Researcher: The target is a DUF5666 domain-containing protein from Haladaptatus, possibly just one domain of it: MTLVQTLGDVELGERIRMTVDGDSTIEGEATPVDYDPEERLRVEIDGEEDSRVRRDVRADRKNGDWTTPKVRRYTPNQGDWAVRGVVTDVRIEER

The starting binder is a nanobody, numbered sequentially along its chain: EVQLVESGGGVVQPGGSLRLSCVASRIDSGPRIKAWYRQTPGNQRDWLATIKRRGSAYYADSVKGRFTVSRDNAKNTVYLQMNSLRPEDTALYYCRDIPTDYWGQGTLVTVSS

Co-folded model of the target and the binder:
């Protein structure tokens, strides 16, 4: 399954584990936020120690092709989402 | 592979309602994410709604408030409830299995007086 297919299959409260930029790992409980199969996919992931900091993964469909999913981080000081890396692997952990 | 069969289409007057069904043939894989589309003459397929395995749903702006997608996982069936139908909702309605990208054959909805 592609990265987008795996991320699209995530359910509310499932735990996911991702490799970012081929070397770092992010894991946490997922909250799917948006999935339009023709335009975009967005899933938030918890696990930040500061509750005001948010993380998500976002992919967009451009000209019929999906972009590689990117991890983004929201901080209160910036007031906006910033890309932190490219997802290179994703797994849904069922417990 | 997944086979999808849509049903429930027909002729209805403006303001009417219809409920479409999409039955998936492969039940041993468990429930899968599904989406509804429609296609008007001129070969446009428009996304309408996506429903996840546990029933969470997302809608195109054009149908929010009028259409509701739901599922019965015991029957491996996804539904599209269409209310307040308009002539512009006339189309061939398709169910799509997102993981496999298989489509059903479609069910025709005609809204006319």

What is the site like?

Modeller: It is acidic, running from the target's helical Q5, G8 and D9 through the V10 to L12 loop to E14, and along the P32 to D36 strand into loop residues P37 and E38. The nanobody meets it with its CDR loops and some framework. Every structure and binding effect here is a prediction, however plausible, and none is measured.

Researcher: Each round alters the incumbent, the best design so far. What about R53N, in the binder's CDR2?

Modeller: R53 forms salt bridges with the target's D9, E11 and E14, plus hydrogen bonds to D9 and E11. The change underperforms in silico, so the starting design stays. No reliable bound structure emerges, probably because asparagine lacks the charge and reach for that acidic cluster.

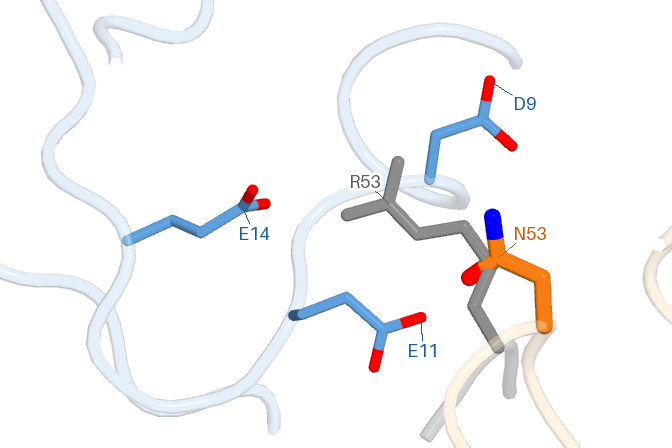
R53N near target D9, E11 and E14, with the old side chain gray, the new one orange and target residues blue. These views use one predicted model apiece and draw its polar contacts as dashes; only those that persist from model to model count as bonds in the text.

Researcher: And Y58S, also in CDR2?

Modeller: Y58 lies against the target's V33 and D34 and hydrogen-bonds to the P32 backbone. Serine is predicted to be tolerated, about level with the incumbent, which stays. It bonds to the target's Y35 backbone instead, perhaps offsetting the missing ring, while binder I98 loses touch with Y35 and binder P99 loses its bond to Q5.

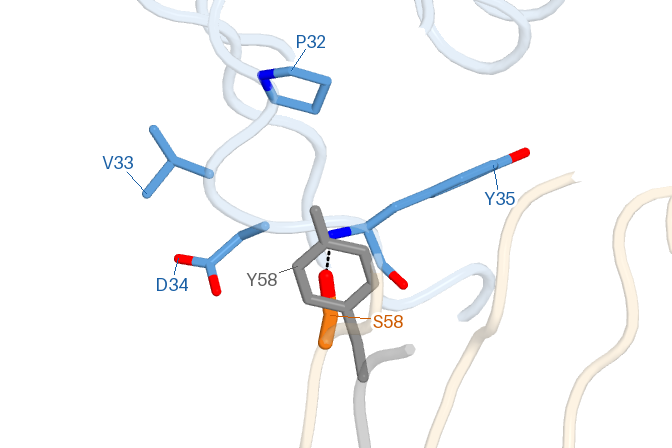
Y58S beside target P32, V33, D34 and Y35.

Researcher: Suppose R53N comes with P99H in CDR3?

Modeller: R53 engages the acidic cluster, and P99's backbone bonds to target Q5. The pair is computed to be unfavorable and is dropped, with no dependable placement on the target. R53N alone does likewise, so this says little about histidine.

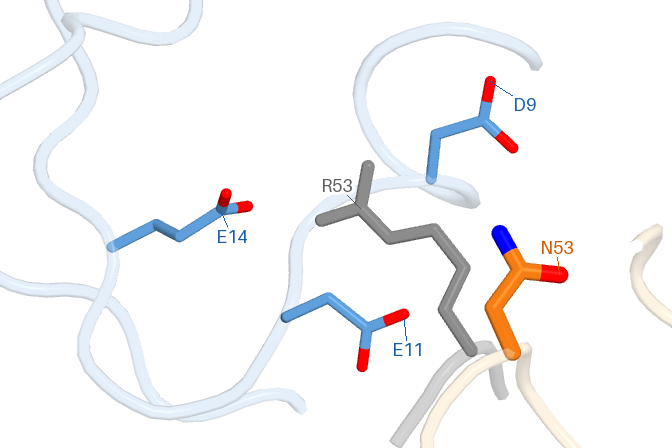
R53N near target D9, E11 and E14.

Researcher: What does Y58L do?

Modeller: It replaces the tyrosine lying along target P32 to D34, and it underperforms the incumbent in silico. The binding mode becomes uncertain. Leucine may fall between two workable options, offering neither a flat ring nor serine's hydrogen bond.

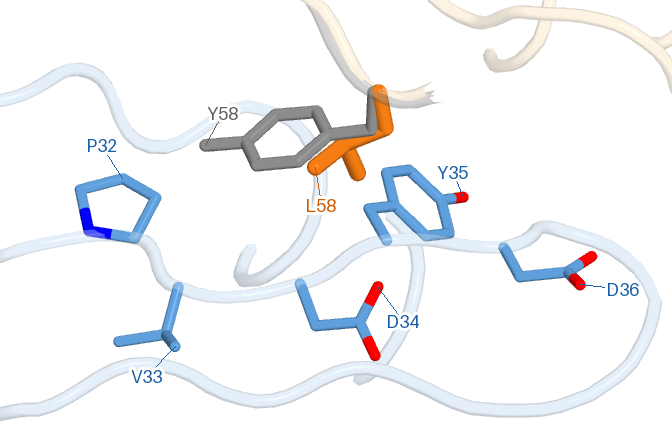
Y58L overlaid on the earlier pose, beside target P32 to D36.

Researcher: And Y58F?

Modeller: The same tyrosine, bonded to the target's P32 backbone, loses just its hydroxyl. This is predicted to be advantageous and becomes the incumbent. F58 rests against P32, V33 and D34, although binder P99's bond to Q5 disappears. The ring seems to cover this strand well without a polar tip that costs energy to take out of water.

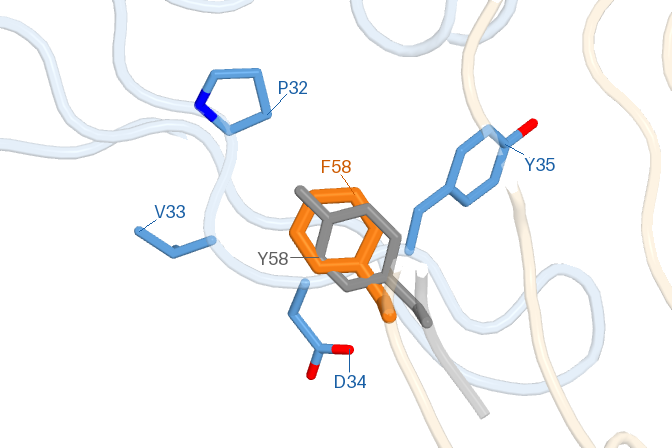
Y58F beside target P32, V33, D34 and Y35.

Researcher: How about A35R in CDR1 with K52Y in CDR2?

Modeller: Binder A35 only grazes target P37. K52 bonds to the backbone of G8 and V10 and contacts E11 and P32. The pair is computed to be strongly unfavorable and is discarded. No trustworthy complex results. Losing lysine's bonds or crowding P37 with arginine could each be responsible.

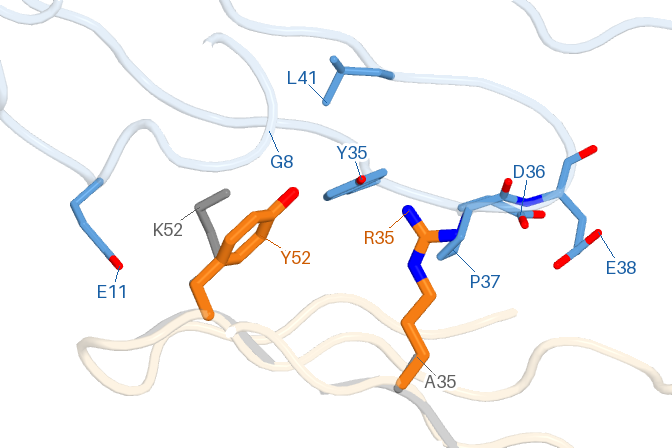
K52Y and A35R overlaid on the earlier pose, near target G8, E11 and Y35 to E38.

Researcher: R54F with F58K, both in CDR2?

Modeller: R54 lies against target E11, bonds to it through its own backbone, and forms a salt bridge with E14. F58 covers P32 to D34. The variant underperforms badly in silico and is set aside, its docking unresolved. It gives up both a salt bridge and a ring, so the cause cannot be assigned.

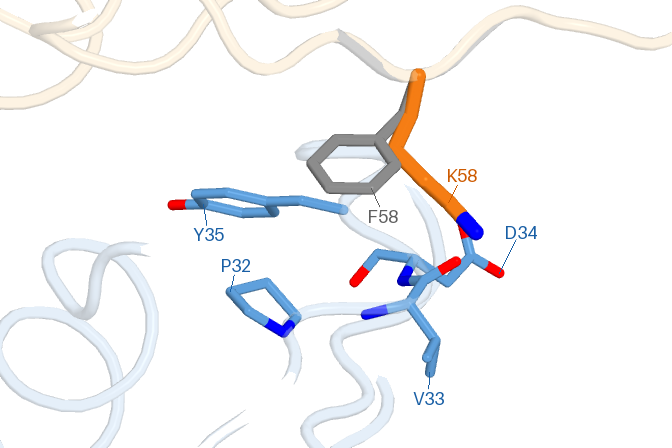
F58K overlaid on the earlier pose, beside target P32 to Y35.

Researcher: G30S in CDR1 with S56T in CDR2?

Modeller: G30 has no consistent contact, and S56 just brushes target L12. Together the changes outperform the incumbent in silico, and both carry forward. S30 still makes no lasting contact and T56 still only brushes L12, so the contacts do not explain the gain.

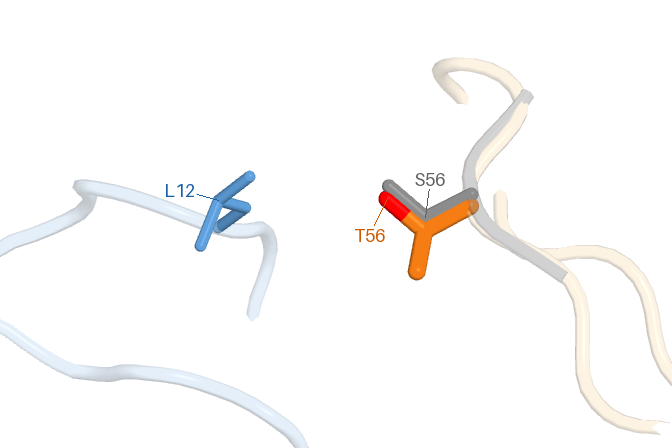
S56T near target L12.

Researcher: What about D28S in CDR1 with K52L?

Modeller: D28 has no stable partner on the target, whereas K52 bonds to the G8 and V10 backbone. The combination is predicted to be severely damaging and is not kept. With no credible bound arrangement to inspect, the lysine is the likelier cause, since it has contacts to lose.

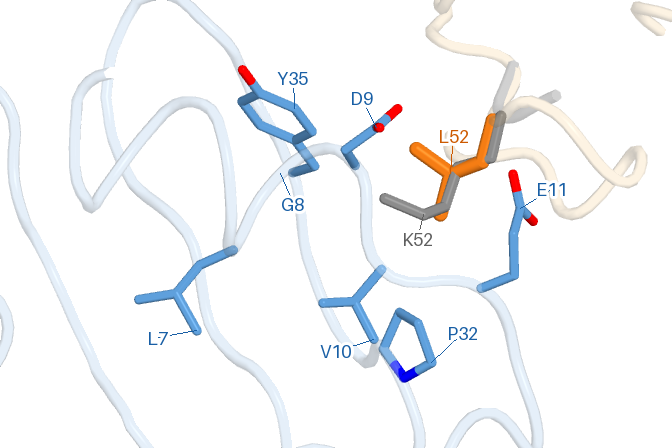
K52L overlaid on the earlier pose, near target L7 to E11, P32 and Y35.

Researcher: And K52L alone?

Modeller: It removes the same backbone-bonding lysine, which also touches target E11 and P32. This too is computed to be highly unfavorable, leaving the incumbent in place and the variant without a clear binding mode. K52L is therefore sufficient for the loss. Leucine cannot donate side-chain hydrogen bonds to backbone carbonyls, which probably explains it.

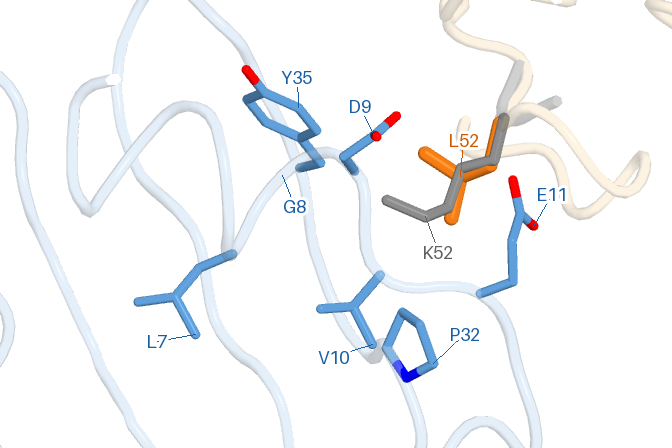
K52L alone, overlaid on the earlier pose, near target L7 to E11, P32 and Y35.

Researcher: K52F with T56Y?

Modeller: K52 holds the target's G8 and V10 backbone, and T56 skims L12. The pair underperforms by a wide margin in silico and is dropped. F52 touches E11, P32 and Y35 without the hydrogen bonds, and Y56 grazes P32. Binder I33 gains contact with D9 and I98 with Y35, while binder T50 and F58 lose contact with Y35. Nonpolar contact apparently cannot replace lysine's bonds, though T56Y may contribute.

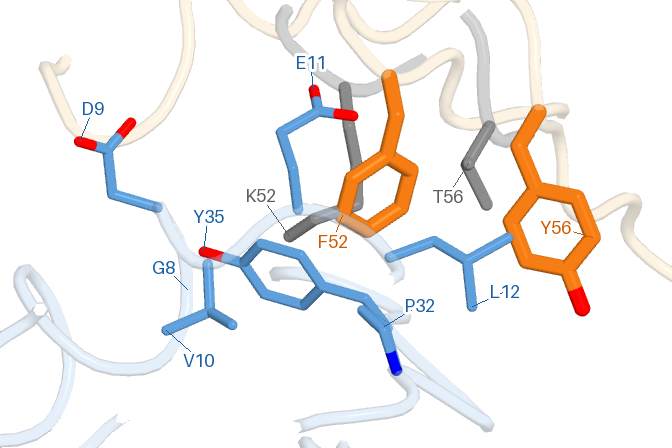
K52F and T56Y among target G8 to L12, P32 and Y35.

Researcher: D28S with T50I in CDR2?

Modeller: D28 makes no regular contact, while T50 touches target Y35 and bonds to its backbone. The pair is computed to be favorable, and both changes enter the incumbent. I50 gives up the bond and nestles against Y35 and P37, while S28 has no steady partner. Isoleucine plausibly suits those two rings, and removing an aspartate may ease repulsion from an acidic target, but neither effect is isolated.

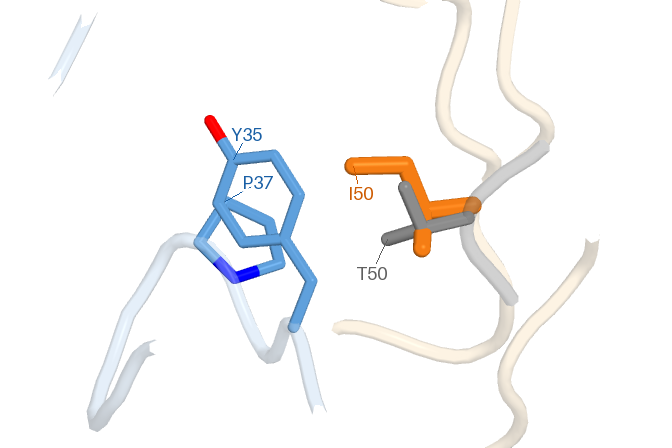
T50I beside target Y35 and P37.

Researcher: What happens with I50T and P99R?

Modeller: I50 sits against target Y35 and P37, and P99 now rests against Q5. The changes are predicted to be very damaging and are discarded. The complex is too uncertain to read. Earlier designs dock with threonine at 50, which casts suspicion on P99R, perhaps because proline's rigidity shapes CDR3.

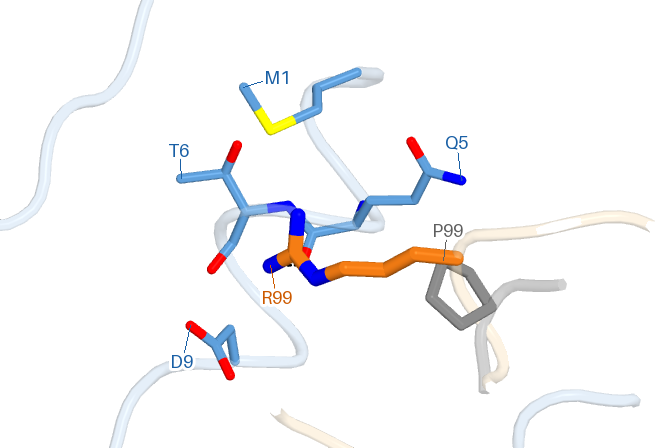
P99R near target M1, Q5, T6 and D9.

Researcher: I50F with F58K?

Modeller: I50 contacts target Y35 and P37, and F58 spans P32 to Y35. In silico the pair greatly underperforms the incumbent, which stays. No convincing fit appears. Phenylalanine may be too bulky at 50, and lysine may cover the strand poorly, but neither is tried alone.

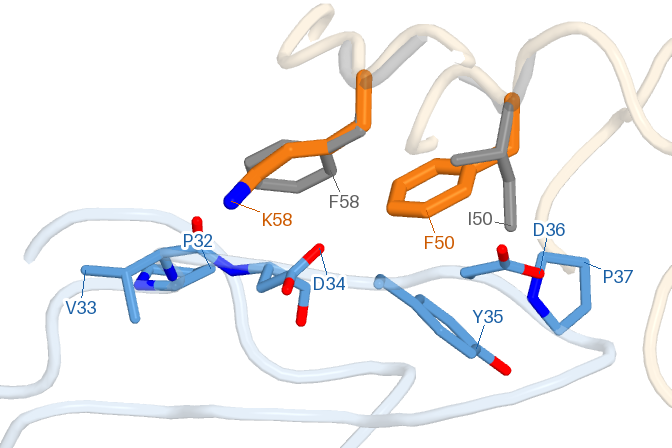
F58K and I50F overlaid on the earlier pose, along target P32 to P37.

Researcher: I50V with I98L in CDR3?

Modeller: Both isoleucines touch target P37, and I50 also meets Y35. The pair is computed to be sharply unfavorable and is not adopted. Its position on the target is unsettled. Both changes are conservative, so exact shape around P37 may matter, although their effects cannot be separated.

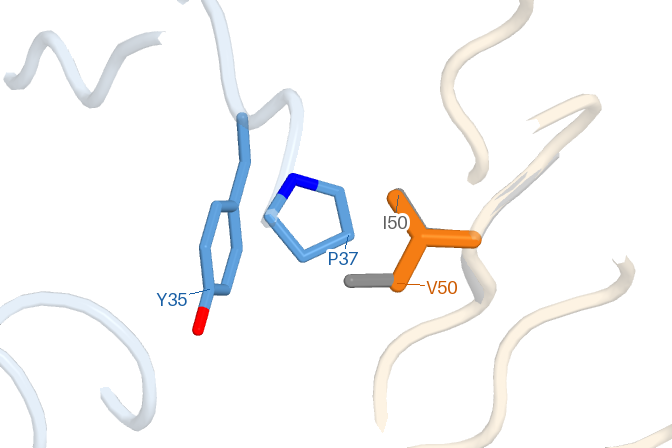
I50V overlaid on the earlier pose, beside target Y35 and P37.

Researcher: And R53Y?

Modeller: In the incumbent, R53 forms a salt bridge with target D9, and its backbone bonds to E11. Tyrosine is predicted to be heavily damaging and is dropped. It yields no reliable complex. Since both small asparagine and large tyrosine fall short, the missing positive charge is the likely common cause.

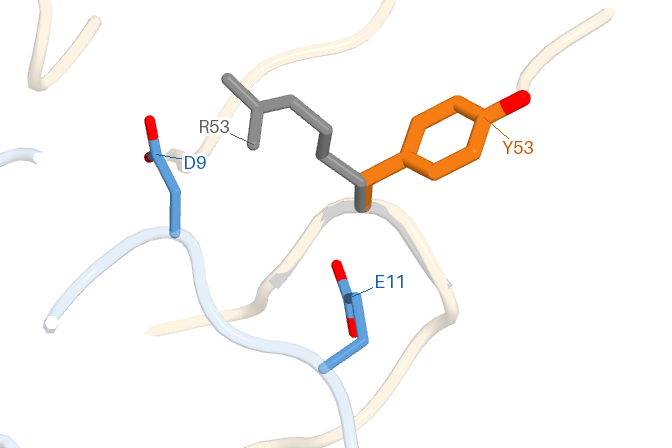
R53Y overlaid on the earlier pose, near target D9 and E11.

Researcher: What about K52N?

Modeller: K52 still bonds to the target's G8 and V10 backbone and touches P32. The variant underperforms severely in silico, so lysine stays. No definite docking emerges. Asparagine can donate hydrogen bonds but is short and neutral, suggesting that this position needs reach and charge as well.

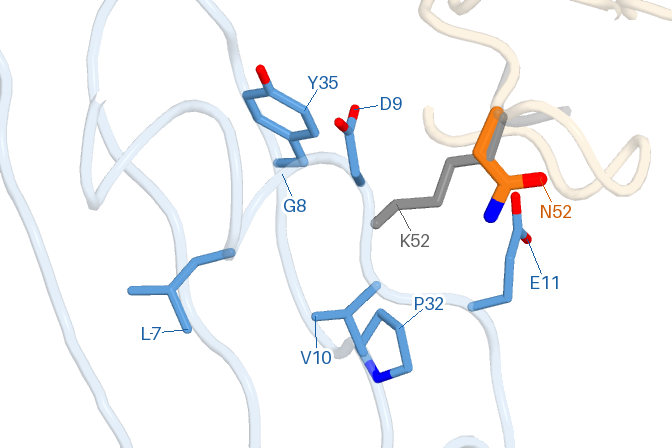
K52N overlaid on the earlier pose, near target L7 to E11, P32 and Y35.

Researcher: I33V in CDR1 with R53T?

Modeller: Binder I33 lightly touches target G8 and D9, and R53 pairs with D9. The combination is computed to be very unfavorable and is discarded, with no dependable bound structure. That fits the other losses of R53, though I33V is not isolated.

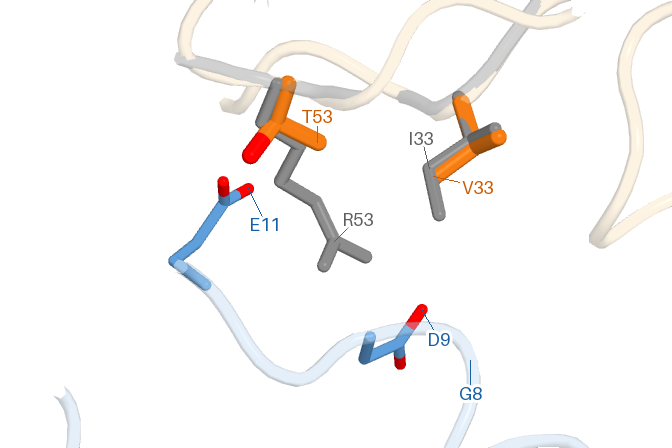
R53T and I33V overlaid on the earlier pose, near target G8, D9 and E11.

Researcher: Which design is best overall?

Modeller: The one carrying D28S, G30S, T50I, S56T and Y58F. It far outperforms the start in silico, with moderate confidence in its predicted interface. Its sequence is: EVQLVESGGGVVQPGGSLRLSCVASRISSSPRIKAWYRQTPGNQRDWLAIIKRRGTAFYADSVKGRFTVSRDNAKNTVYLQMNSLRPEDTALYYCRDIPTDYWGQGTLVTVSS

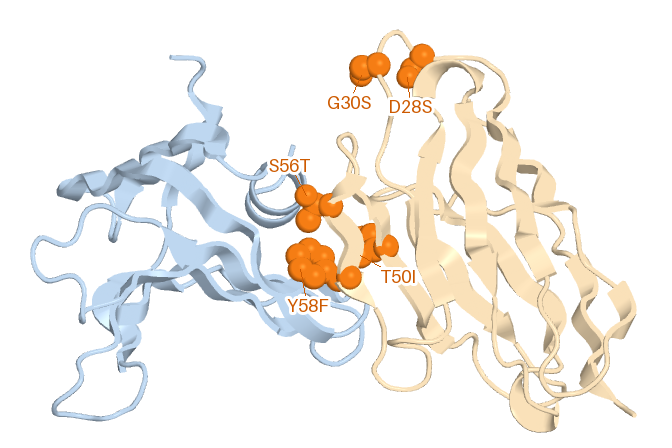
The final complex, with the target pale blue, the binder pale orange and side chains that differ from the start as orange spheres.

Researcher: So what does this target want from a binder?

Modeller: The predictions favor long, positive side chains in CDR2: K52 reaching the target's G8 and V10 backbone, and R53 pairing with D9. Along the target's P32 to P37 stretch, they favor phenylalanine at 58 and, on evidence from paired changes, isoleucine at 50. Binder R54 meets E11, I98 meets P37 and P99 meets Q5, though these are changed only in pairs. Binder Y37 and R96 hold target E38, and W47 lies against D36 and P37, all three untested.

The predictions argue against neutral replacements at 52 or 53, leucine at 58 and, less certainly, reshaping the side chains around P37. They also give no support to adding positive charge indiscriminately: despite the acidic site, every variant with a new arginine or lysine, always alongside another change, underperforms in silico.